# A nanobody against a bacterial DUF2283 protein

A cysteine, the only one in the target sequence, sits in a strand of this bacterial DUF2283 domain-containing protein. The binding site around it mixes hydrophobic side chains with acidic ones. All structures and outcomes here were computed, and none came from an assay.

Target sequence: MIYDHEANIICLEVAKGKIHNAKEFGNFIIHISKAGKPILIEILDGSKFIGQMDKVKKIKKFSEEIATAS

Starting nanobody: EVQLVESGGGLVQAGGFLRLSCELRGSLNRLVGMAWFRQAPGKEREFVAGMDKTPEYAEFVKGRFTISRDNAKSTVYLQMSSLKPEDTAIYFCARLAVGFSLLDEDYYAYWGRGTQVTVSS

Computed backbone of the complex, before any changes:
């Protein structure tokens, strides 16, 4: 997990791979491979979530479900 | 929705100048790592210049191009000088995901449509 203080964005790498596309859901940007596999998640306004590890784990699971459903 | 909008391309004689612009629009209101890539016909896309906090340049630039940004306008610029025919290409603006290397093409999800630069001899 990386937090960019200046942009106020959390970045969460969830897999290795080349990013092909991104999907936007509110404050979340889910970066996916060409096959639809989630690679990383950017969370806008990240300061609201910093230090909430349990919520971060739920976001990772949610992004995998959204990527496979589309 | 995040968009990258390039402008400033065109036809110029060798030795000439162009200034490319890339505006970041949509839900992102702050610049992050931003870069310019180019692709000539029949060639792979290649990194030209990028900037997160400090500029980085491809070796072939050799001081001819300068990347800069205006955070208030969410805009990145590429000032091109001493242009050569081999600089002819479509130039793309791209946004790097937070926390990755400008040189790693695998971590750019948002790309502009590109702007054509043609340098005549």
């Amino acid at each position: 997990m990386i937090y960019d203080h200046e942009a106020n964005i959390i970045c969460l790498e969830v897999a290795k791979g080349k990013i092909h596309n991104a999907k936007e859901f509110g404050n979340f940007i889910i970066h996916i491979s060409k096959a639809g596999k989630p690679i990383l998640i950017e969370i806008l306004d990240g300061s609201k979530f910093i230090g909430q590890m349990d919520k971060v784990k739920k976001i990772k699971k949610f992004s995998e479900e959204i990527a496979t459903a589309s | 929705e995040v968009q990258l909008v390039e402008s400033g391309g065109g036809l110029v004689q060798a030795g000439g100048f162009l200034r490319l612009s890339c505006e970041l629009r949509g839900s992102l209101n702050r610049l992050v790592g931003m870069a310019w890539f180019r692709q000539a016909p029949g060639k792979e896309r290649e990194f030209v210049a990028g900037m997160d906090k400090t500029p980085e340049y491809a070796e072939f630039v050799k001081g001819r191009f300068t990347i800069s940004r205006d955070n208030a306008k969410s805009t990145v610029y590429l000032q091109m000088s001493s242009l050569k025919p081999e600089d002819t290409a479509i130039y793309f603006c791209a946004r790097l995901a937070v926390g990755f290397s400008l040189l790693d093409e695998d971590y750019y999800a948002y790309w502009g449509r590109g702007t054509q630069v043609t340098v005549s001899s």

Residues are numbered sequentially along each chain, without an antibody numbering scheme. Every substitution was made in the nanobody, and each candidate was built on the incumbent, the best design up to that point.

## The CDR1 and CDR3 loops

The first candidate combined L28F, D106Q and Y107T. In CDR1, L28 had packed against target L44. In CDR3, D106 had rested on target K18 and shared a backbone hydrogen bond with I19, while Y107 had hydrogen-bonded to target E13 and covered I19 and L40. After these substitutions, the binder showed a predicted gain in affinity and became the incumbent.

F28 reached target D45 as well as L44, Q106 kept the old contacts, and T107 only grazed target I19. Binder K53 also gained a salt bridge to target D4. The broader ring at position 28 may have helped, but no substitution could be credited separately.

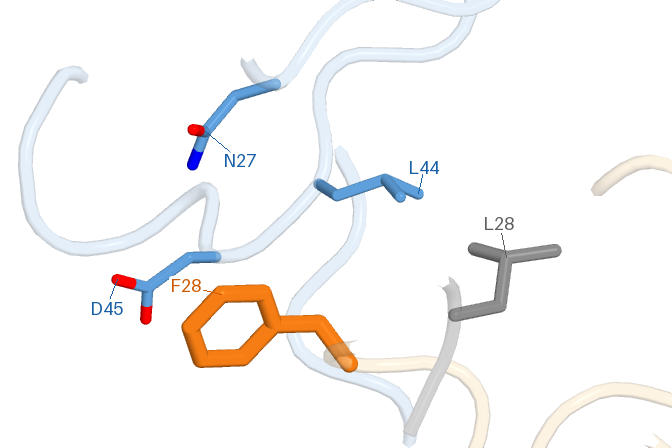
L28F near target N27, L44 and D45, with the old binder laid onto the new pose, the old side chain gray, the new one orange and target residues blue. Throughout, dashed lines are the polar contacts of just the one model drawn; some don't hold up in repeat predictions, and the text doesn't count them.

## CDR3 along the target's strands

V98A, Q106D and T107R came next. V98 had nestled against target D4, I9 and C11, with a backbone hydrogen bond to E42. Q106 had contacted target K18 and I19, and T107 had brushed I19. The combination was a heavy loser for predicted binding. R107 formed a salt bridge with target E13 and D106 kept its predecessor's contacts, but A98 no longer reached target C11. The new ion pair apparently could not offset losses elsewhere.

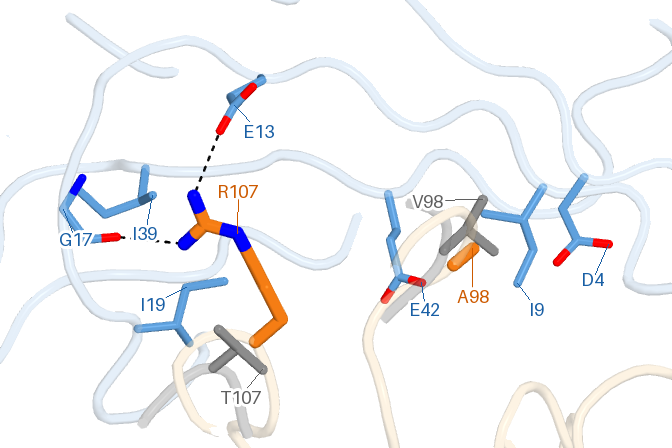
V98A and T107R with target D4, I9, E13, G17, I19, I39 and E42.

V98A was then tested alone, trimming the side chain that lay on target D4, I9 and C11. Judged against the incumbent, its modelled hold was far looser. No reliable pose emerged, which suggested that valine's methyl groups supplied packing that alanine could not.

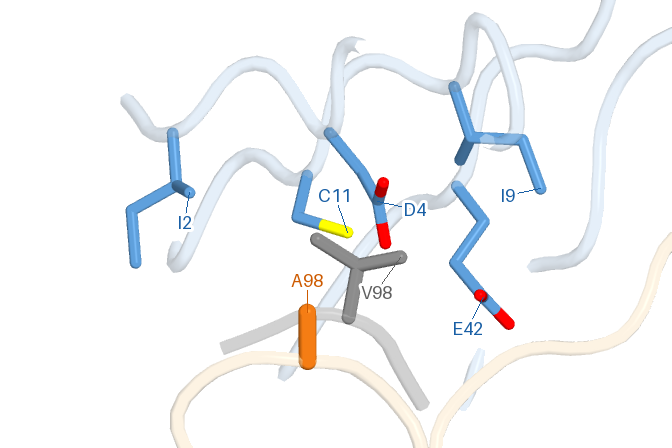
V98A with target I2, D4, I9, C11 and E42.

Y110G removed a CDR3 ring that had lain across target A22, E24 and I29 and hydrogen-bonded to E24. Predicted affinity fell sharply, and the binder could not be placed with confidence. Glycine probably left this largely nonpolar patch uncovered and made the loop more flexible.

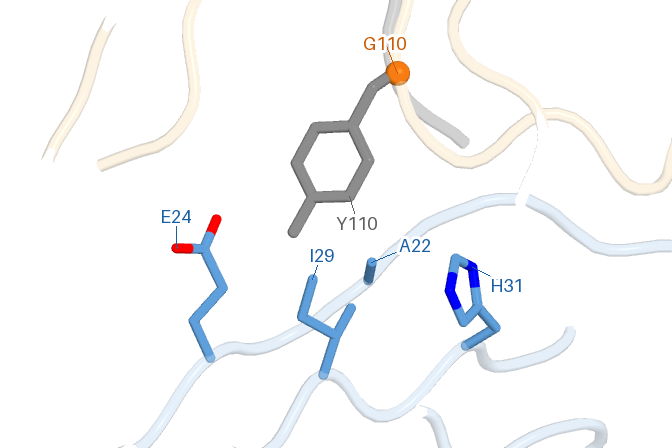
Y110G laid onto the earlier design's pose, with target A22, E24, I29 and H31.

Another candidate carried K53R, V98P and Q106D. K53, in CDR2, had formed salt bridges with target D4 and E6. V98 had occupied the patch around target C11, and Q106 had leaned on target K18. The set was a loser for predicted binding.

R53 kept both salt bridges. D106 gained one with target K18 but lost the backbone bond to I19. P98 touched target C11 and E42, giving up D4, I9 and the backbone bond to E42. Proline has no amide hydrogen to donate, so it may have contributed to the loss.

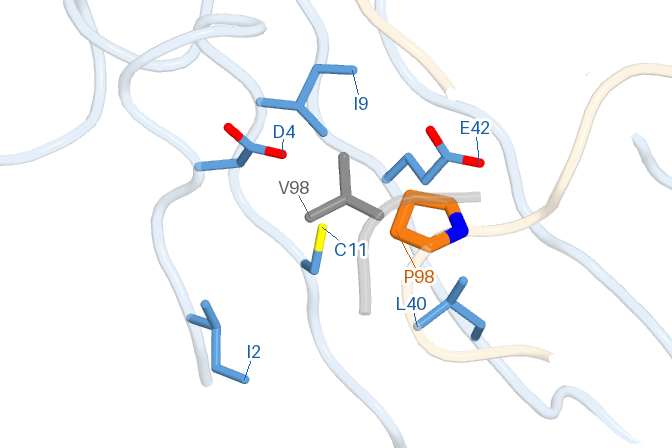
V98P with target I2, D4, I9, C11, L40 and E42.

R95Y replaced the CDR3 arginine that had formed a salt bridge with target E42. The variant's computed hold was much looser than the incumbent's, and no trustworthy pose was found. Neutral tyrosine presumably could not replace a positive charge beside that carboxylate.

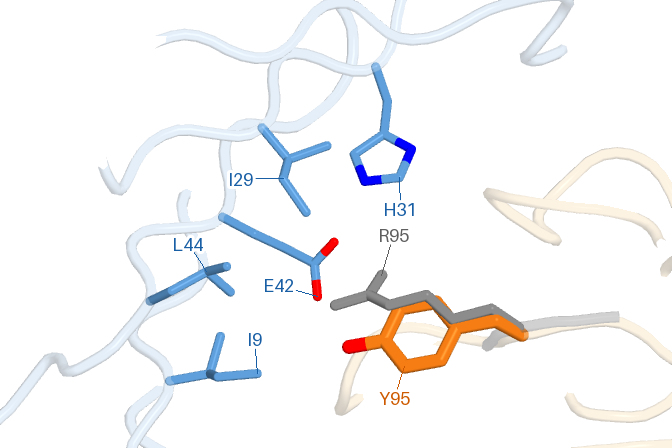
R95Y laid onto the earlier design's pose, with target I9, I29, H31, E42 and L44.

## The L44 edge and the cysteine patch

N29D altered a CDR1 residue that had only skimmed target L44. After this substitution, the binder showed a large predicted loss in affinity. D29 sat near target D45, and binder F28 lost its contact with that residue. Asparagine and aspartate are nearly the same size, so repulsion between the acids was the likely cause.

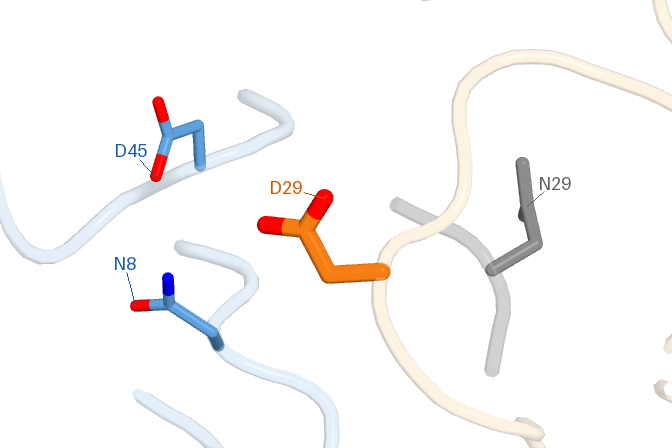
N29D near target N8 and D45, with the old binder laid onto the new pose.

N29K was paired with V98L, changing both the light contact with target L44 and the packing on target D4, I9 and C11. The pair lost badly in predicted binding and gave no dependable pose. Leucine may have been too long for the valine's space, which left the effect of a positive charge at position 29 unresolved.

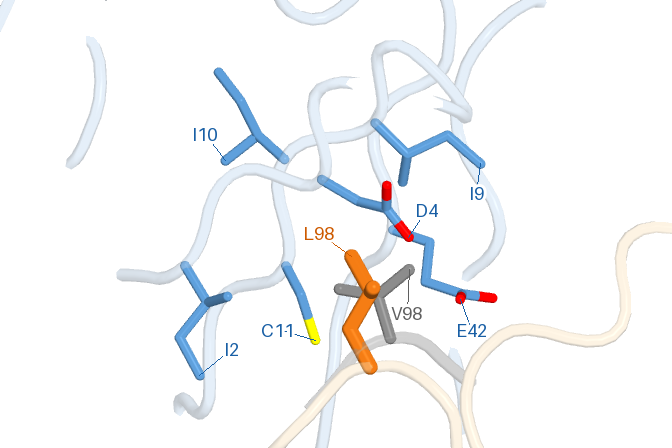
V98L with target I2, D4, I9, I10, C11 and E42.

V98G, Q106F and Y110K changed the residues that had met the target at C11, at K18 and I19, and at A22, E24 and I29, respectively. Against the incumbent, the predicted hold was far looser, with no convincing pose. Losing both the valine and the ring, each already sensitive to truncation, could have explained this whatever F106 did.

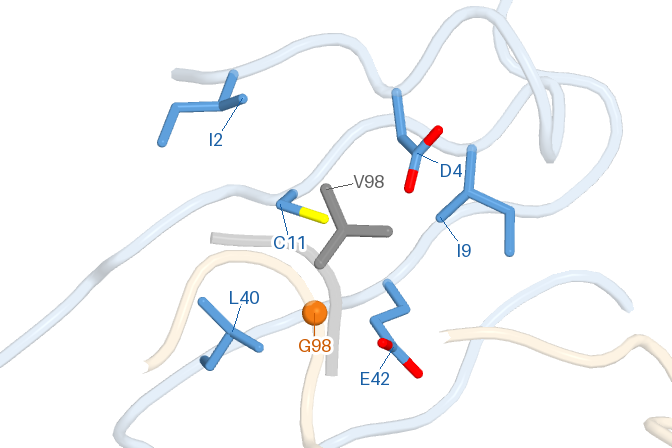
V98G with target I2, D4, I9, C11, L40 and E42.

F28L and Q106D restored two starting residues. F28 had packed against target L44 and D45, and Q106 against target K18. Predicted affinity dropped steeply, and the complex was too uncertain to interpret. At least one of F28 and Q106 therefore seemed to matter when threonine occupied position 107.

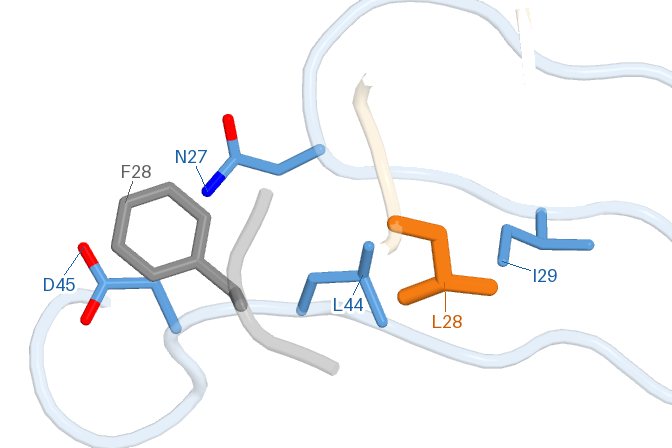
F28L laid onto the earlier design's pose, with target N27, I29, L44 and D45.

## The surface around target I19 and H31

A109T enlarged a CDR3 residue that had sat against target N21 and A22. It was a major loser for modelled binding. T109 touched target I19, H20 and N21 and hydrogen-bonded to H31, but binder Q106 lost its backbone bond to target I19. The branched side chain may have nudged the loop out of alignment, at a cost the new contacts did not repay.

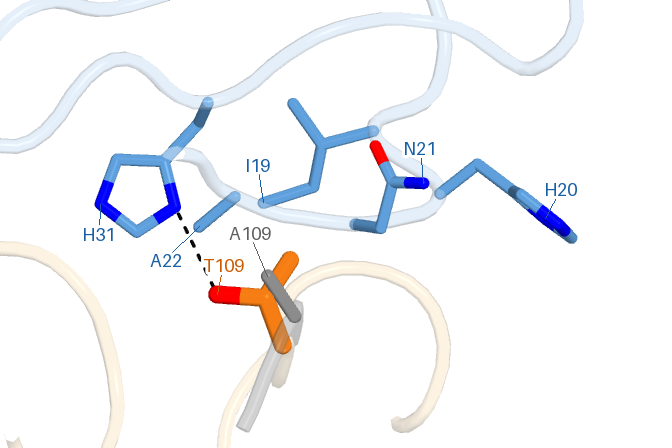
A109T with target I19, H20, N21, A22 and H31.

L31I and Y108D were tried together. L31, in CDR1, had packed on target E6, while Y108 in CDR3 had made only glancing contact with target I19. The computed hold was much looser than the incumbent's, and no credible pose remained. These modest contacts did not explain so large a loss, though either residue might have supported its loop's shape.

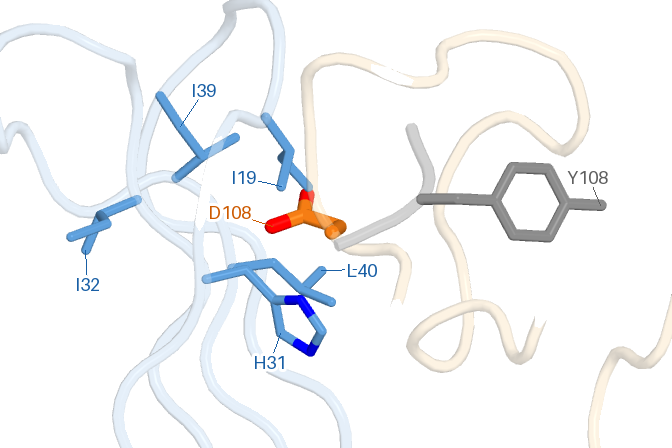
Y108D laid onto the earlier design's pose, with target I19, H31, I32, I39 and L40.

## The strand carrying target L40 and E42

F28L, A97P and V98I formed the next candidate. F28 had covered target L44 and D45, A97 had lightly touched target H31, L40 and E42, and V98 had packed around target C11. The binder showed a large predicted loss in affinity and had no reliable placement. The smaller residue at 28, a stiffened CDR3 backbone or isoleucine's extra carbon could each have been responsible.

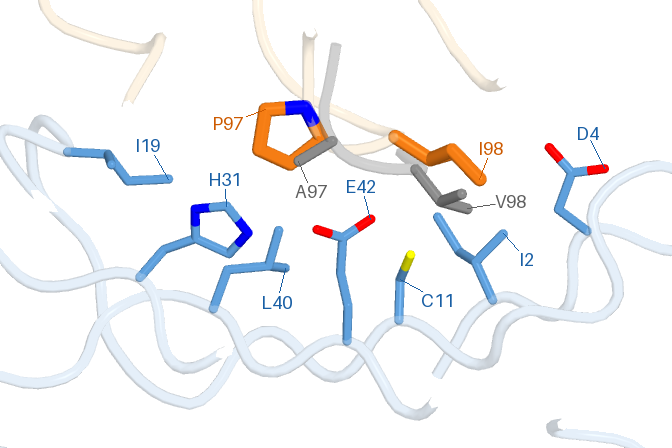
V98I and A97P with target I2, D4, C11, I19, H31, L40 and E42.

R95N put a short, neutral amide in place of the arginine paired with target E42. It lost heavily in predicted binding, and its pose was unresolved. With tyrosine also unable to stand in, the position seemed to need arginine's charge and reach, beyond a mere ability to hydrogen-bond.

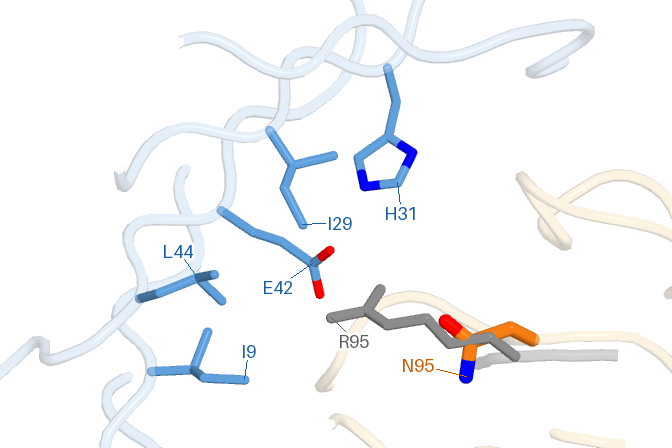
R95N with target I9, I29, H31, E42 and L44.

F100L changed a CDR3 residue that had packed against target I19 and L40. Judged against the incumbent, the modelled hold was firmer, and this candidate took its place. L100 kept only the contact with target L40, while binder A97 settled against target E42. A smaller hydrophobic side chain may have let the loop seat better, although the contacts offered no clear explanation.

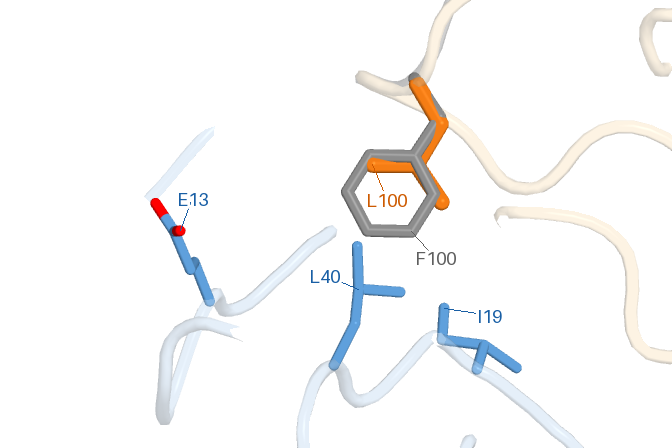
F100L with target E13, I19 and L40.

## The patch at target A22 and I29

T107S and Y110F were applied together. T107 had scarcely reached target I19, and Y110 had covered target A22, E24, I29 and H31 while hydrogen-bonding to E24. The binder showed a predicted gain in affinity and became the incumbent.

S107 remained marginal, and F110 kept the ring's packing without the hydrogen bond. Binder L100 now touched target I19, and binder V98 packed on target E42. The tyrosine hydroxyl thus appeared dispensable, but the gain could not be assigned to either substitution.

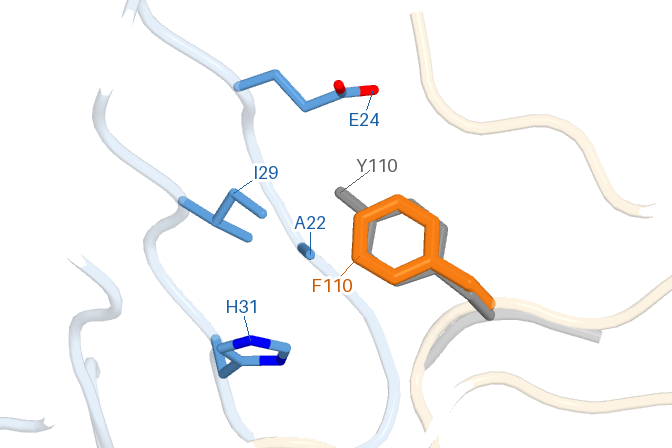
Y110F with target A22, E24, I29 and H31.

G99S was combined with F110V. G99 had lain just within reach of target I2, and F110 had spanned target A22, E24, I29 and H31. The pair was a heavy loser for predicted binding and yielded no dependable pose. Valine probably covered too little of the patch, though serine may also have disturbed a backbone shape that suited glycine.

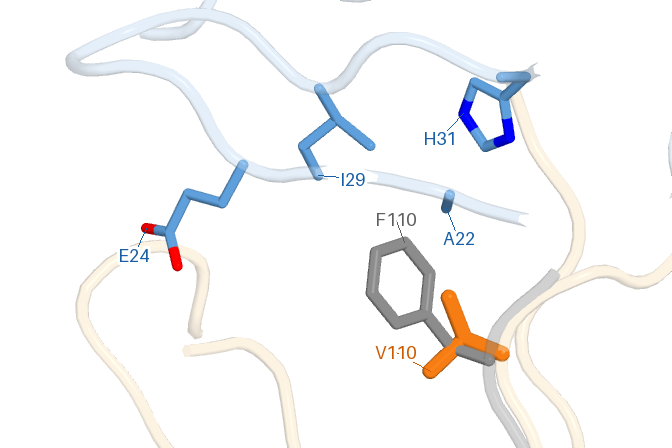
F110V with target A22, E24, I29 and H31.

## CDR1 and the central CDR3 contacts

F28L and R95N replaced the ring on target L44 and the salt-bridge partner of target E42. The predicted hold was far looser than the incumbent's, with no well-defined pose. R95N had already been very costly alone, so this said little about position 28.

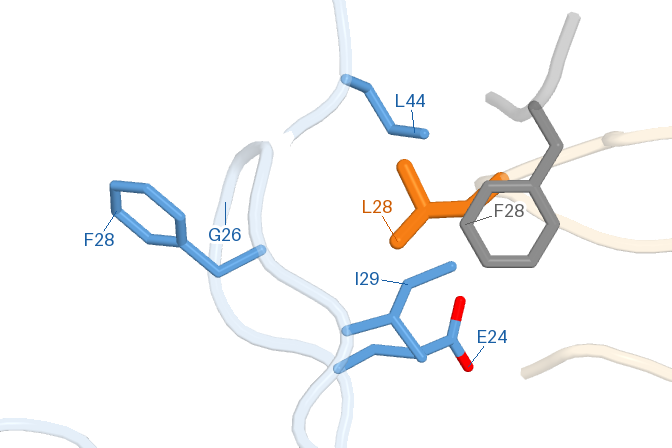
Binder F28L with target E24, G26, F28, I29 and L44.

S27R was paired with V98H. S27, in CDR1, had grazed target L44, while V98 had packed on target D4, I9, C11 and E42, with a backbone bond to E42. The binder showed a large predicted loss in affinity.

R27 hydrogen-bonded to target N27 and the G26 backbone and packed on L44. H98 hydrogen-bonded to target D4 and still touched C11, but lost I9 and E42. Binder K53 also lost its salt bridge to target D4. A bulky, polar ring probably fitted the valine's space poorly, although R27 could have shared the blame.

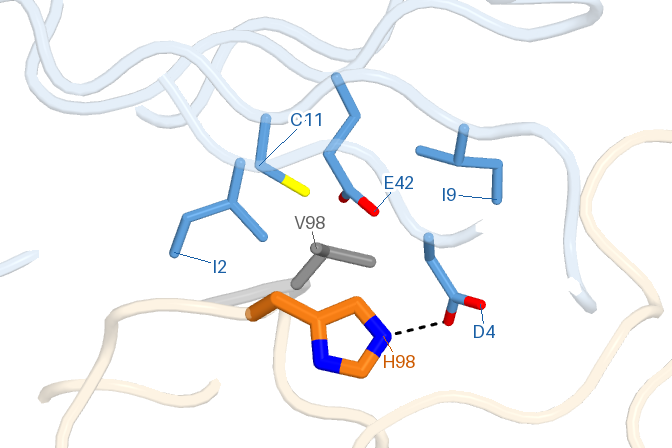
V98H with target I2, D4, I9, C11 and E42.

## What this target wants

The best design overall was the T107S and Y110F candidate, which differed from the start by L28F, F100L, D106Q, Y107S and Y110F. Its predicted binding was far better than the starting nanobody's, and its interface was modelled with moderate confidence.

Final nanobody: EVQLVESGGGLVQAGGFLRLSCELRGSFNRLVGMAWFRQAPGKEREFVAGMDKTPEYAEFVKGRFTISRDNAKSTVYLQMSSLKPEDTAIYFCARLAVGLSLLDEQSYAFWGRGTQVTVSS

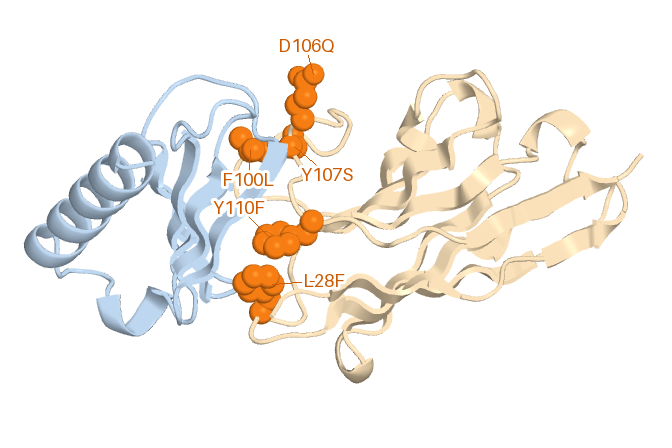
The whole final complex, with the target pale blue, the binder pale orange and side chains that differ from the start as orange spheres.

The predictions favored an interface carried mainly by the binder's CDR3: valine at 98 against target D4, I9 and C11, arginine at 95 opposite target E42, and an aromatic ring at 110 over target A22, E24, I29 and H31. They preferred leucine to phenylalanine at 100, beside target L40, and alanine to threonine at 109, beside target N21 and A22.

Around that core, the favored design had F28 on target L44, K53 paired with target D4 and E6, Q106 along target K18 and I19, and a small residue at 107. None of these choices was tested in isolation.

The predictions argued against an acid at binder position 29 near target D45, a neutral residue at 95, and loss of the ring at 110. Every candidate that replaced V98 also fared worse. New salt bridges and hydrogen bonds did not rescue designs that disturbed the existing packing or the backbone bonds to target I19 and E42.